Interviewer: The target is a PaaI family thioesterase: MDIANAFLEHLGTRLVAWETGFCRLELDIEPRHLNRQSSLQGGVTATLLDAACGYAGLITDADGQPVNALTLMLSISYHARAQEGLLIAEGRVTGGGRRIYFASAELRTADGRLVATAQGTFKRS

The starting minibinder is: MLILNVKEFKELFKVEPEFFKQPSFKLEAPEDDEIYQATVEDKNGDKWRVISYEIDDEQMFSAYKL

Co-folded model of the target and the binder:
């Protein structure tokens, strides 16, 4: 399934697992992801959480093609800094229907420390 | 963020659910999805950003307190 996104690819984001209602994305932190205090930029965090929610809700149309999702609302809580190593974003559908769905996501370091959480409302095409 | 049905919405907010169904609140979308948004007050006077939409022909709301 080709769900390539140029921005996610540019950041070095990898989709490493997917099933209906769930996805895992991974990102190895590089200097280009950090702010001036050498901490993960909040926008990178938001991007990973948004993408995790979007891919978690991925379905296919009648032709077997991915159905695009539009973010309507995304709420993010930042819990901890991240400065190096592997980031894991996991997204899960939490409710809704075919057209509108709800999802949550968590961003963690490899050792399990919670960096940020999100929940949102999404629209499928 | 809160996800509310009509009953829960009416318990929290001053406006009626039908308030959102105004052309000026409609989100521009590729399809005619009947998705609306506005900033409204709860019964305590606090402001929230609310999105109204339908799931299985039932109106529902996503609300974020400002």
């Amino acid at each position: 399934m080709d769900i390539a996104n140029a921005f996610l690819e540019h950041l070095g984001t990898r989709l490493v697992a997917w099933e209906t209602g769930f996805c895992r994305l991974e990102l190895d932190i590089e200097p280009r992801h950090l702010n001036r205090q050498s901490s993960l930029q909040g926008g990178v965090t938001a991007t990973l959480l948004d993408a995790a929610c979007g891919y978690a809700g991925l379905i296919t149309d009648a032709d077997g093609q991915p159905v695009n999702a539009l973010t309507l609302m995304l709420s993010i809580s930042y819990h901890a800094r991240a400065q190096e190593g592997l980031l894991i974003a996991e997204g899960r559908v939490t409710g809704g229907g075919r057209r509108i769905y709800f999802a949550s996501a968590e961003l963690r370091t490899a050792d399990g420390r919670l960096v940020a959480t999100a929940q949102g409302t999404f629209k499928r095409s | 963020m809160l996800i509310l049905n009509v009953k829960e919405f009416k318990e929290l907010f001053k406006v009626e659910p039908e308030f959102f169904k105004q052309p000026s609140f409609k989100l521009e979308a590729p399809e005619d999805d009947e998705i609306y948004q506005a900033t409204v007050e709860d019964k305590n006077g606090d402001k929230w950003r609310v999105i109204s939409y339908e799931i299985d022909d039932e109106q529902m709301f996503s609300a974020y307190k400002l």

How does it sit?

Designer: It lies against the target's strands. Binder I51 and I35 cover target L72, binder M1 and Y64 meet target M73, and binder I3, Y53 and I55 gather around target F102. All structures and outcomes here are computed, with nothing measured.

Interviewer: What does E to D at binder position 31 do?

Designer: E31, in a loop, grazes target S125. The variant ranks level, so the parent sequence stays. D31 forms salt bridges with target R99 and K123, perhaps too exposed to water to add much.

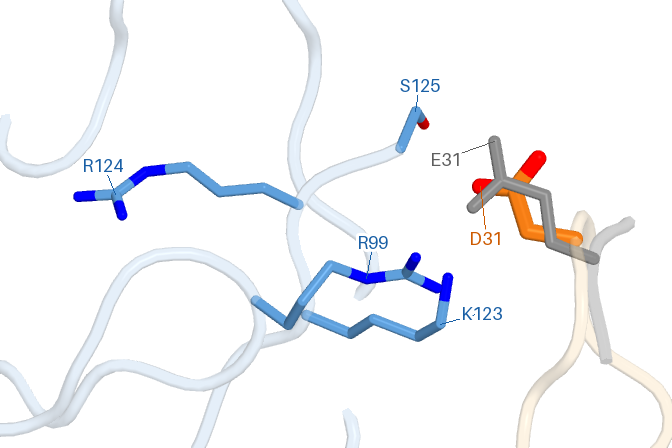
E to D at position 31 near target R99 and K123, with the old side chain gray, the new orange and target residues blue. Dashes in these pictures mark polar contacts in a single prediction; the description keeps to bonds found in a majority of the models.

Interviewer: And I to V at position 3 with I to F at position 55?

Designer: Both strand residues touch target F102, and I55 also meets target G96 and I100. The pair comes out far behind in the prediction. No reliable pose emerges, and this step cannot separate the mutations.

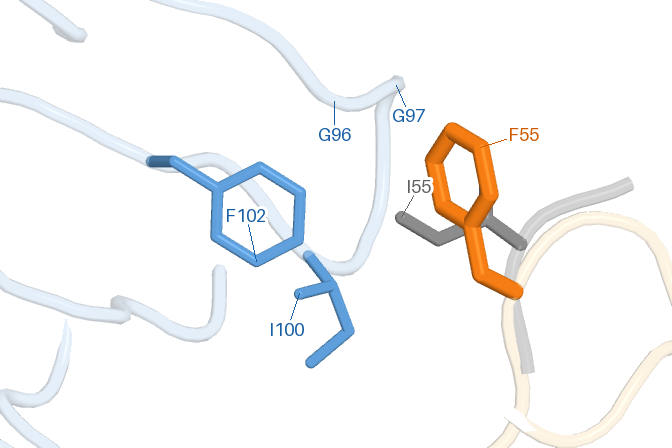
I to F at position 55, with target G96, I100 and F102.

Interviewer: What about I to L at position 51?

Designer: I51, on the third strand, rests against target L72 and M73. Leucine ranks higher and enters the parent sequence. It keeps both contacts and adds target T121, suggesting that branching farther from the backbone fits this patch better.

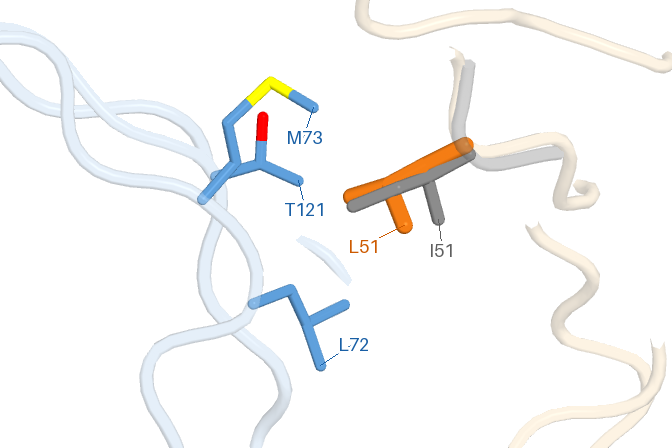
I to L at position 51, with target L72, M73 and T121.

Interviewer: How does I to G at position 35 fare?

Designer: This loop isoleucine touches target L72 and K123. The mutation is predicted to destabilize the complex greatly, leaving the binder's placement uncertain. Glycine probably removes hydrophobic cover and loosens the loop.

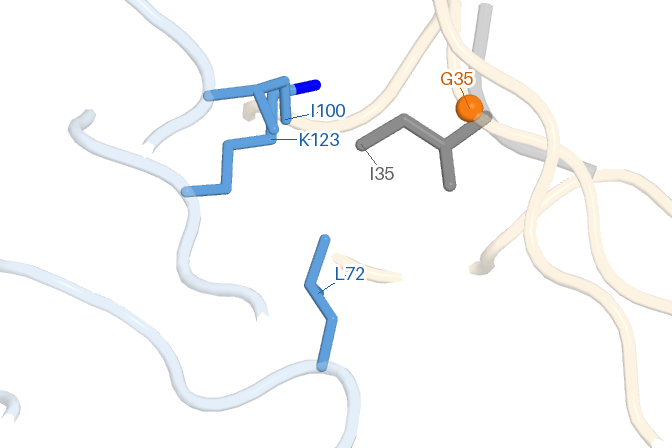
I to G at position 35, with target L72 and K123.

Interviewer: Take M to S at position 1 with I to F at position 3.

Designer: M1, at the chain's tip, lies against target M73, Q119 and G120, and I3 against target F102. The variant ranks far lower, without a dependable pose. Lost methionine packing or crowding by the ring could be responsible.

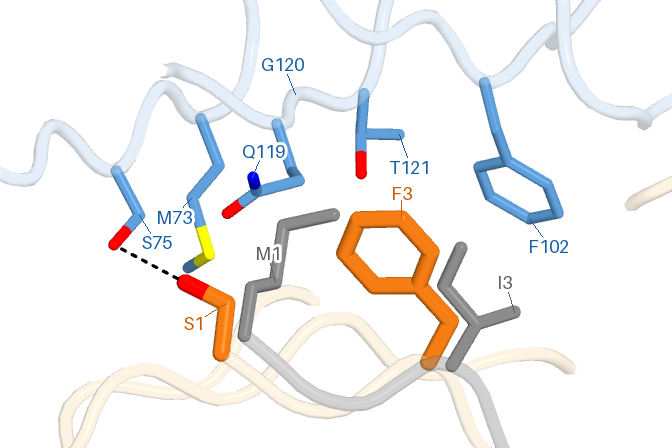
M to S at position 1 and I to F at position 3, with target M73, F102 and Q119.

Interviewer: And I to M at position 3 with Y to V at position 53?

Designer: I3 meets target F102, while Y53, on the third strand, spans target I100, F102 and T121. The predicted effect is strongly negative, and the docking is unresolved. Valine may be too small to replace the ring, though methionine could contribute.

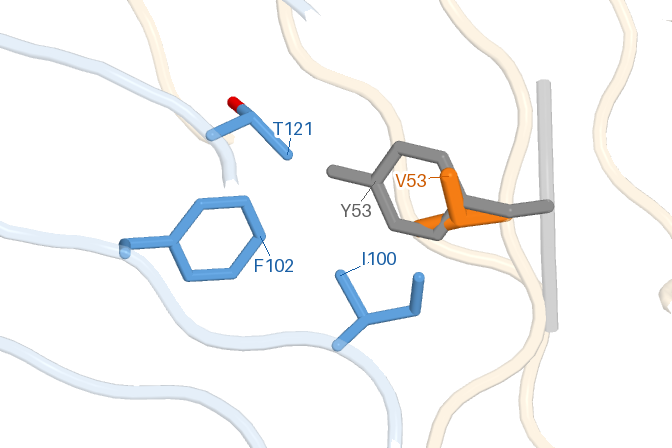
Y to V at position 53, with target I100, F102 and T121.

Interviewer: What happens with A to L at position 29?

Designer: A29 sits in a loop with no consistent target contact. Leucine is computed to be favorable and is carried forward. It reaches target K123, probably lying along the hydrocarbon stretch that gives lysine a greasy surface below its charged tip.

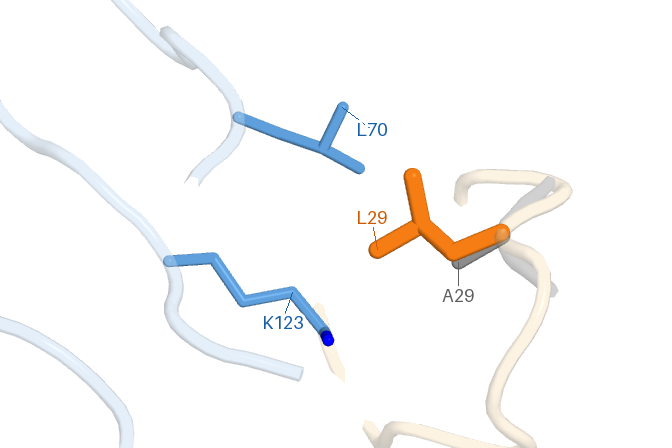
A to L at position 29, with target L70 and K123.

Interviewer: What about S to H at position 62?

Designer: S62, on the fourth strand, hydrogen bonds to target T121. Histidine comes out far behind in the prediction. There is no trustworthy pose, but its ring may not fit where a small hydroxyl does.

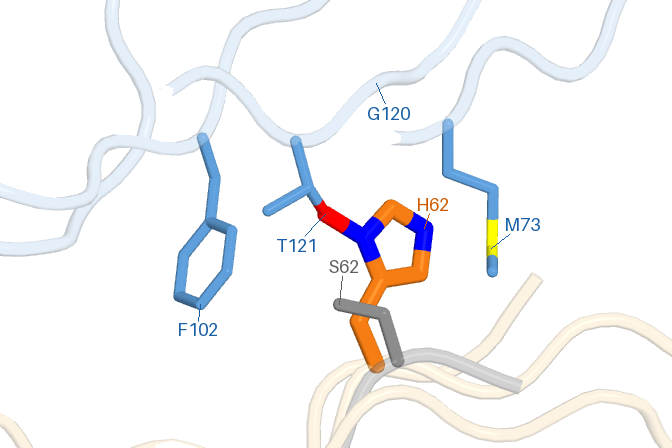
S to H at position 62, with target M73, F102 and T121.

Interviewer: And I to D at position 55?

Designer: I55, on the third strand, nestles against target G96, I100 and F102. Aspartate is computed to be highly unfavorable and yields no clear placement. Burying a charge against that nonpolar patch is likely costly.

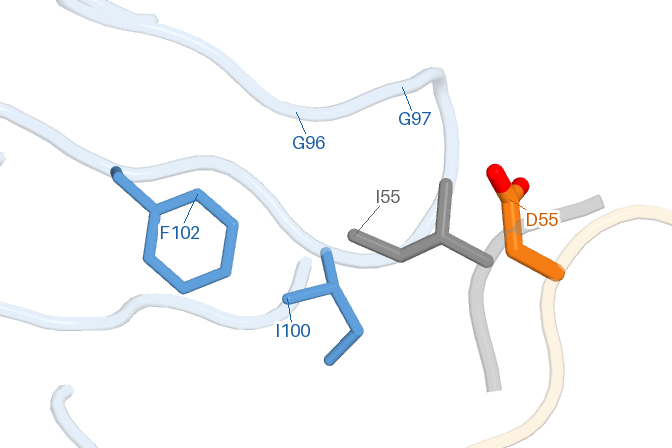
I to D at position 55, with target G96, I100 and F102.

Interviewer: How about L to F at position 27?

Designer: L27, in a loop, only brushes target L72. The variant ranks lower, so leucine stays. F27 sits more fully against that residue, so the contacts don't explain the loss.

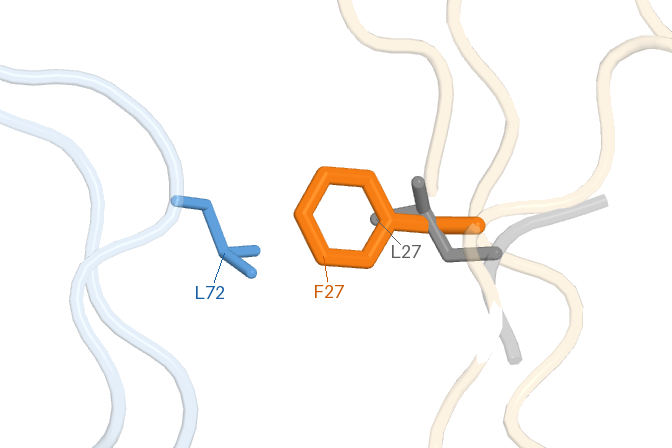
L to F at position 27, with target L72.

Interviewer: What does Y to N at position 53 do?

Designer: Y53 covers target I100, F102 and T121. This step is predicted to destabilize the complex sharply. N53 retains only I100, and binder M1 loses target M73. Binder R49 gains M73 and binder Y64 hydrogen bonds to target T121, but these apparently cannot replace the ring's broad packing.

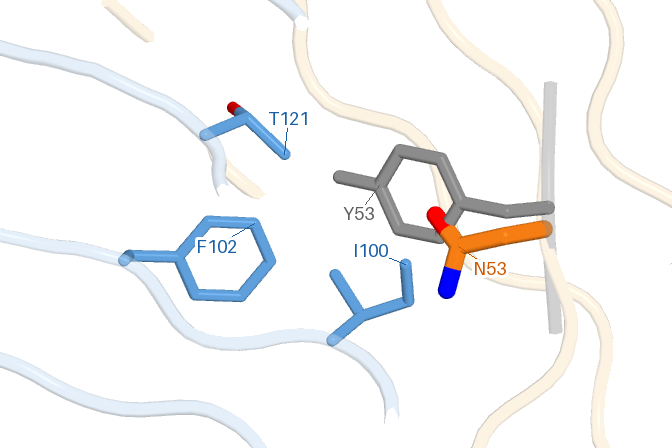
Y to N at position 53, with target I100, F102 and T121.

Interviewer: And I to K at position 55?

Designer: I55 contacts target G96, I100 and F102. Lysine ranks far lower. It merely skims target G96 and G97, while binder M1 trades its usual partners for target F102. The likely cost is lost hydrophobic packing.

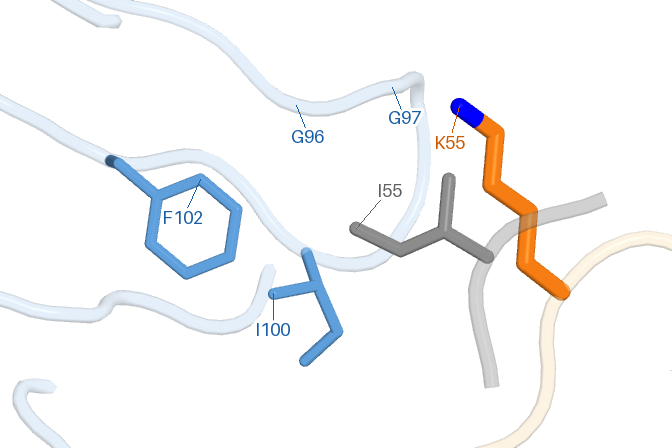
I to K at position 55, with target G96, G97, I100 and F102.

Interviewer: What about I to F at position 55 alone?

Designer: It replaces the same contacts with target G96, I100 and F102, and the predicted effect is strongly negative. The ring lies on target G96 and G97, abandoning both hydrophobic side chains. Shape seems to matter alongside greasiness, which could also account for the earlier pair containing this mutation.

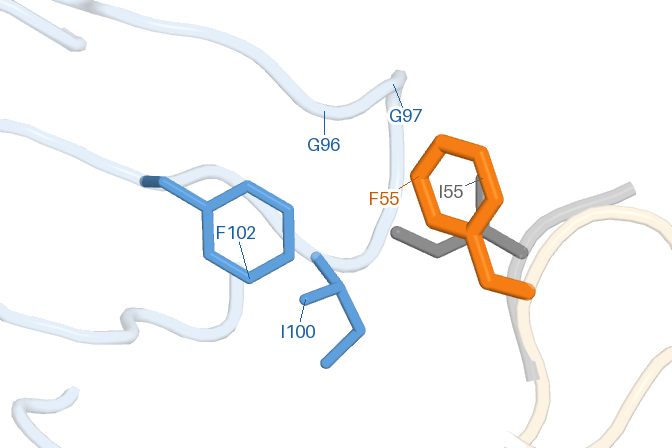
I to F at position 55, with target G96, G97, I100 and F102.

Interviewer: Take E to H at position 31 with L to N at position 51.

Designer: In the parent sequence, E31 now forms a salt bridge with target K123 and touches target S125, while L51 covers target L72, M73 and T121. The pair falls far behind in the prediction, with no credible pose. A polar amide may suit that patch poorly, but losing the acid could matter too.

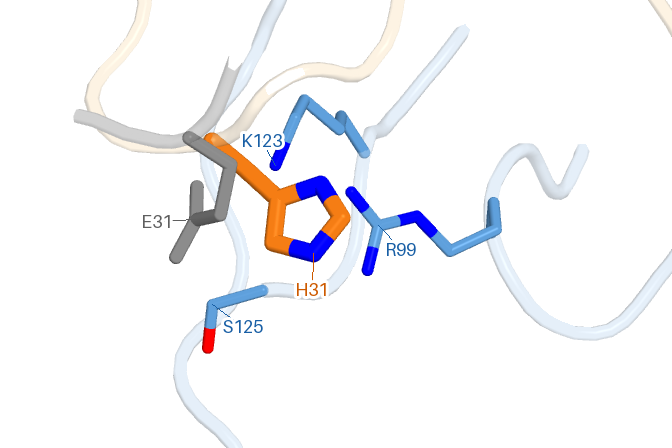
E to H at position 31, laid onto the parent's pose, with target R99, K123 and S125.

Interviewer: How does E to V at position 54 fare?

Designer: E54, on the third strand, hardly reaches target I100. The ranking is essentially unchanged, and glutamate stays. Valine is equally peripheral, suggesting this side chain contributes little.

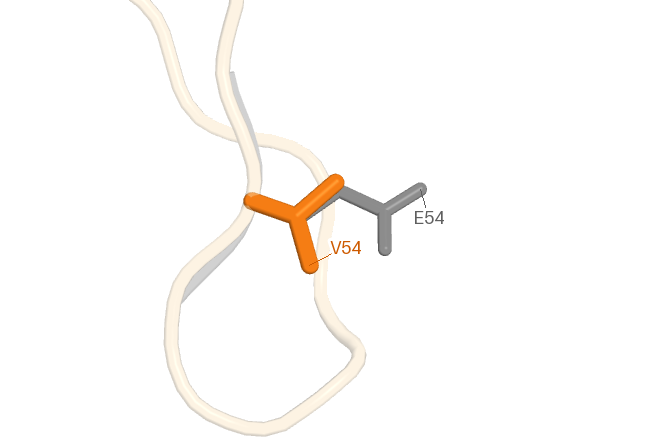
E to V at position 54, with no target residue near enough to draw.

Interviewer: And R to V at position 49 with Y to I at position 64?

Designer: R49, on the third strand, grazes target M73, and Y64, on the fourth, rests on target M73 and S75. The pair comes out ahead in the prediction and joins the parent sequence. Both positions keep their contacts, while binder L29 gains target L72. Beta-branched residues may steady the strands, but neither mutation can be credited alone.

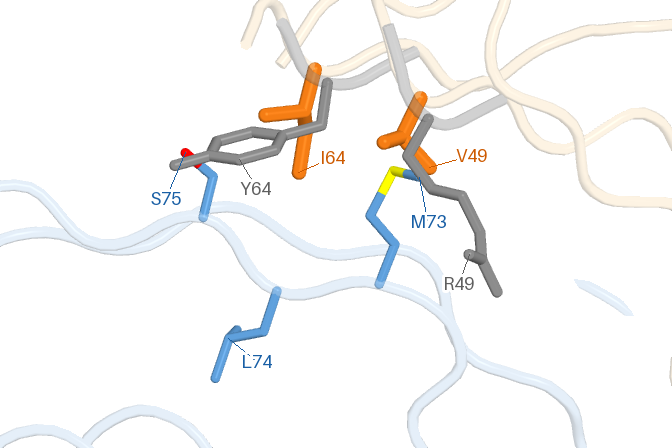
R to V at position 49 and Y to I at position 64, with target M73 and S75.

Interviewer: What about L to W at position 51?

Designer: L51 touches target L72, M73 and T121. Tryptophan is computed to be very unfavorable. It hydrogen bonds to the L72 backbone but loses T121, and binder L29 and I64 lose target L72 and S75, respectively. Its bulk probably pries neighboring contacts apart.

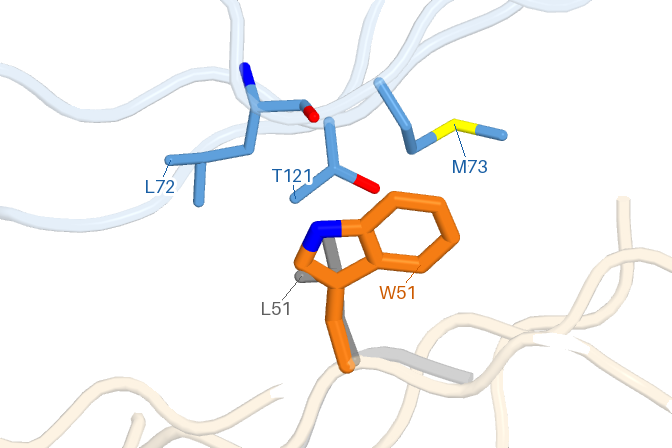
L to W at position 51, with target L72, M73 and T121.

Interviewer: Which design ranks highest overall?

Designer: The one carrying L29, V49, L51 and I64, which ranks far higher than the start and has a confidently predicted interface: MLILNVKEFKELFKVEPEFFKQPSFKLELPEDDEIYQATVEDKNGDKWVVLSYEIDDEQMFSAIKL

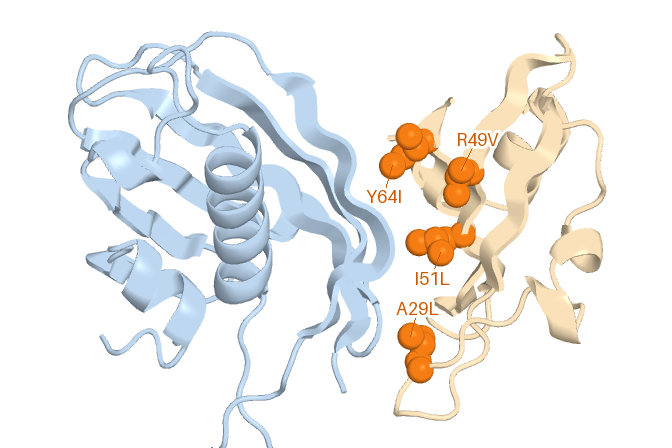
The whole final complex, target pale blue and binder pale orange, with side chains that differ from the start as orange spheres.

Interviewer: What does this target want from a binder?

Designer: The predictions favor closely fitted hydrophobic side chains across its strands: leucine at binder position 51 over target L72, M73 and T121, with tyrosine at 53 and isoleucine at 55 over target I100 and F102. A small hydroxyl at 62 suits target T121. In the binder's loop, aliphatic L29 and I35 cover target L72 and K123, while acidic E31 and D33 pair with that lysine. Binder M1, I3 and I64 extend the packing, though their individual worth is unresolved.

The predictions disfavor charge or a ring at 55, excess bulk at 51 or 62, phenylalanine at 27, and shrinking 35 or 53.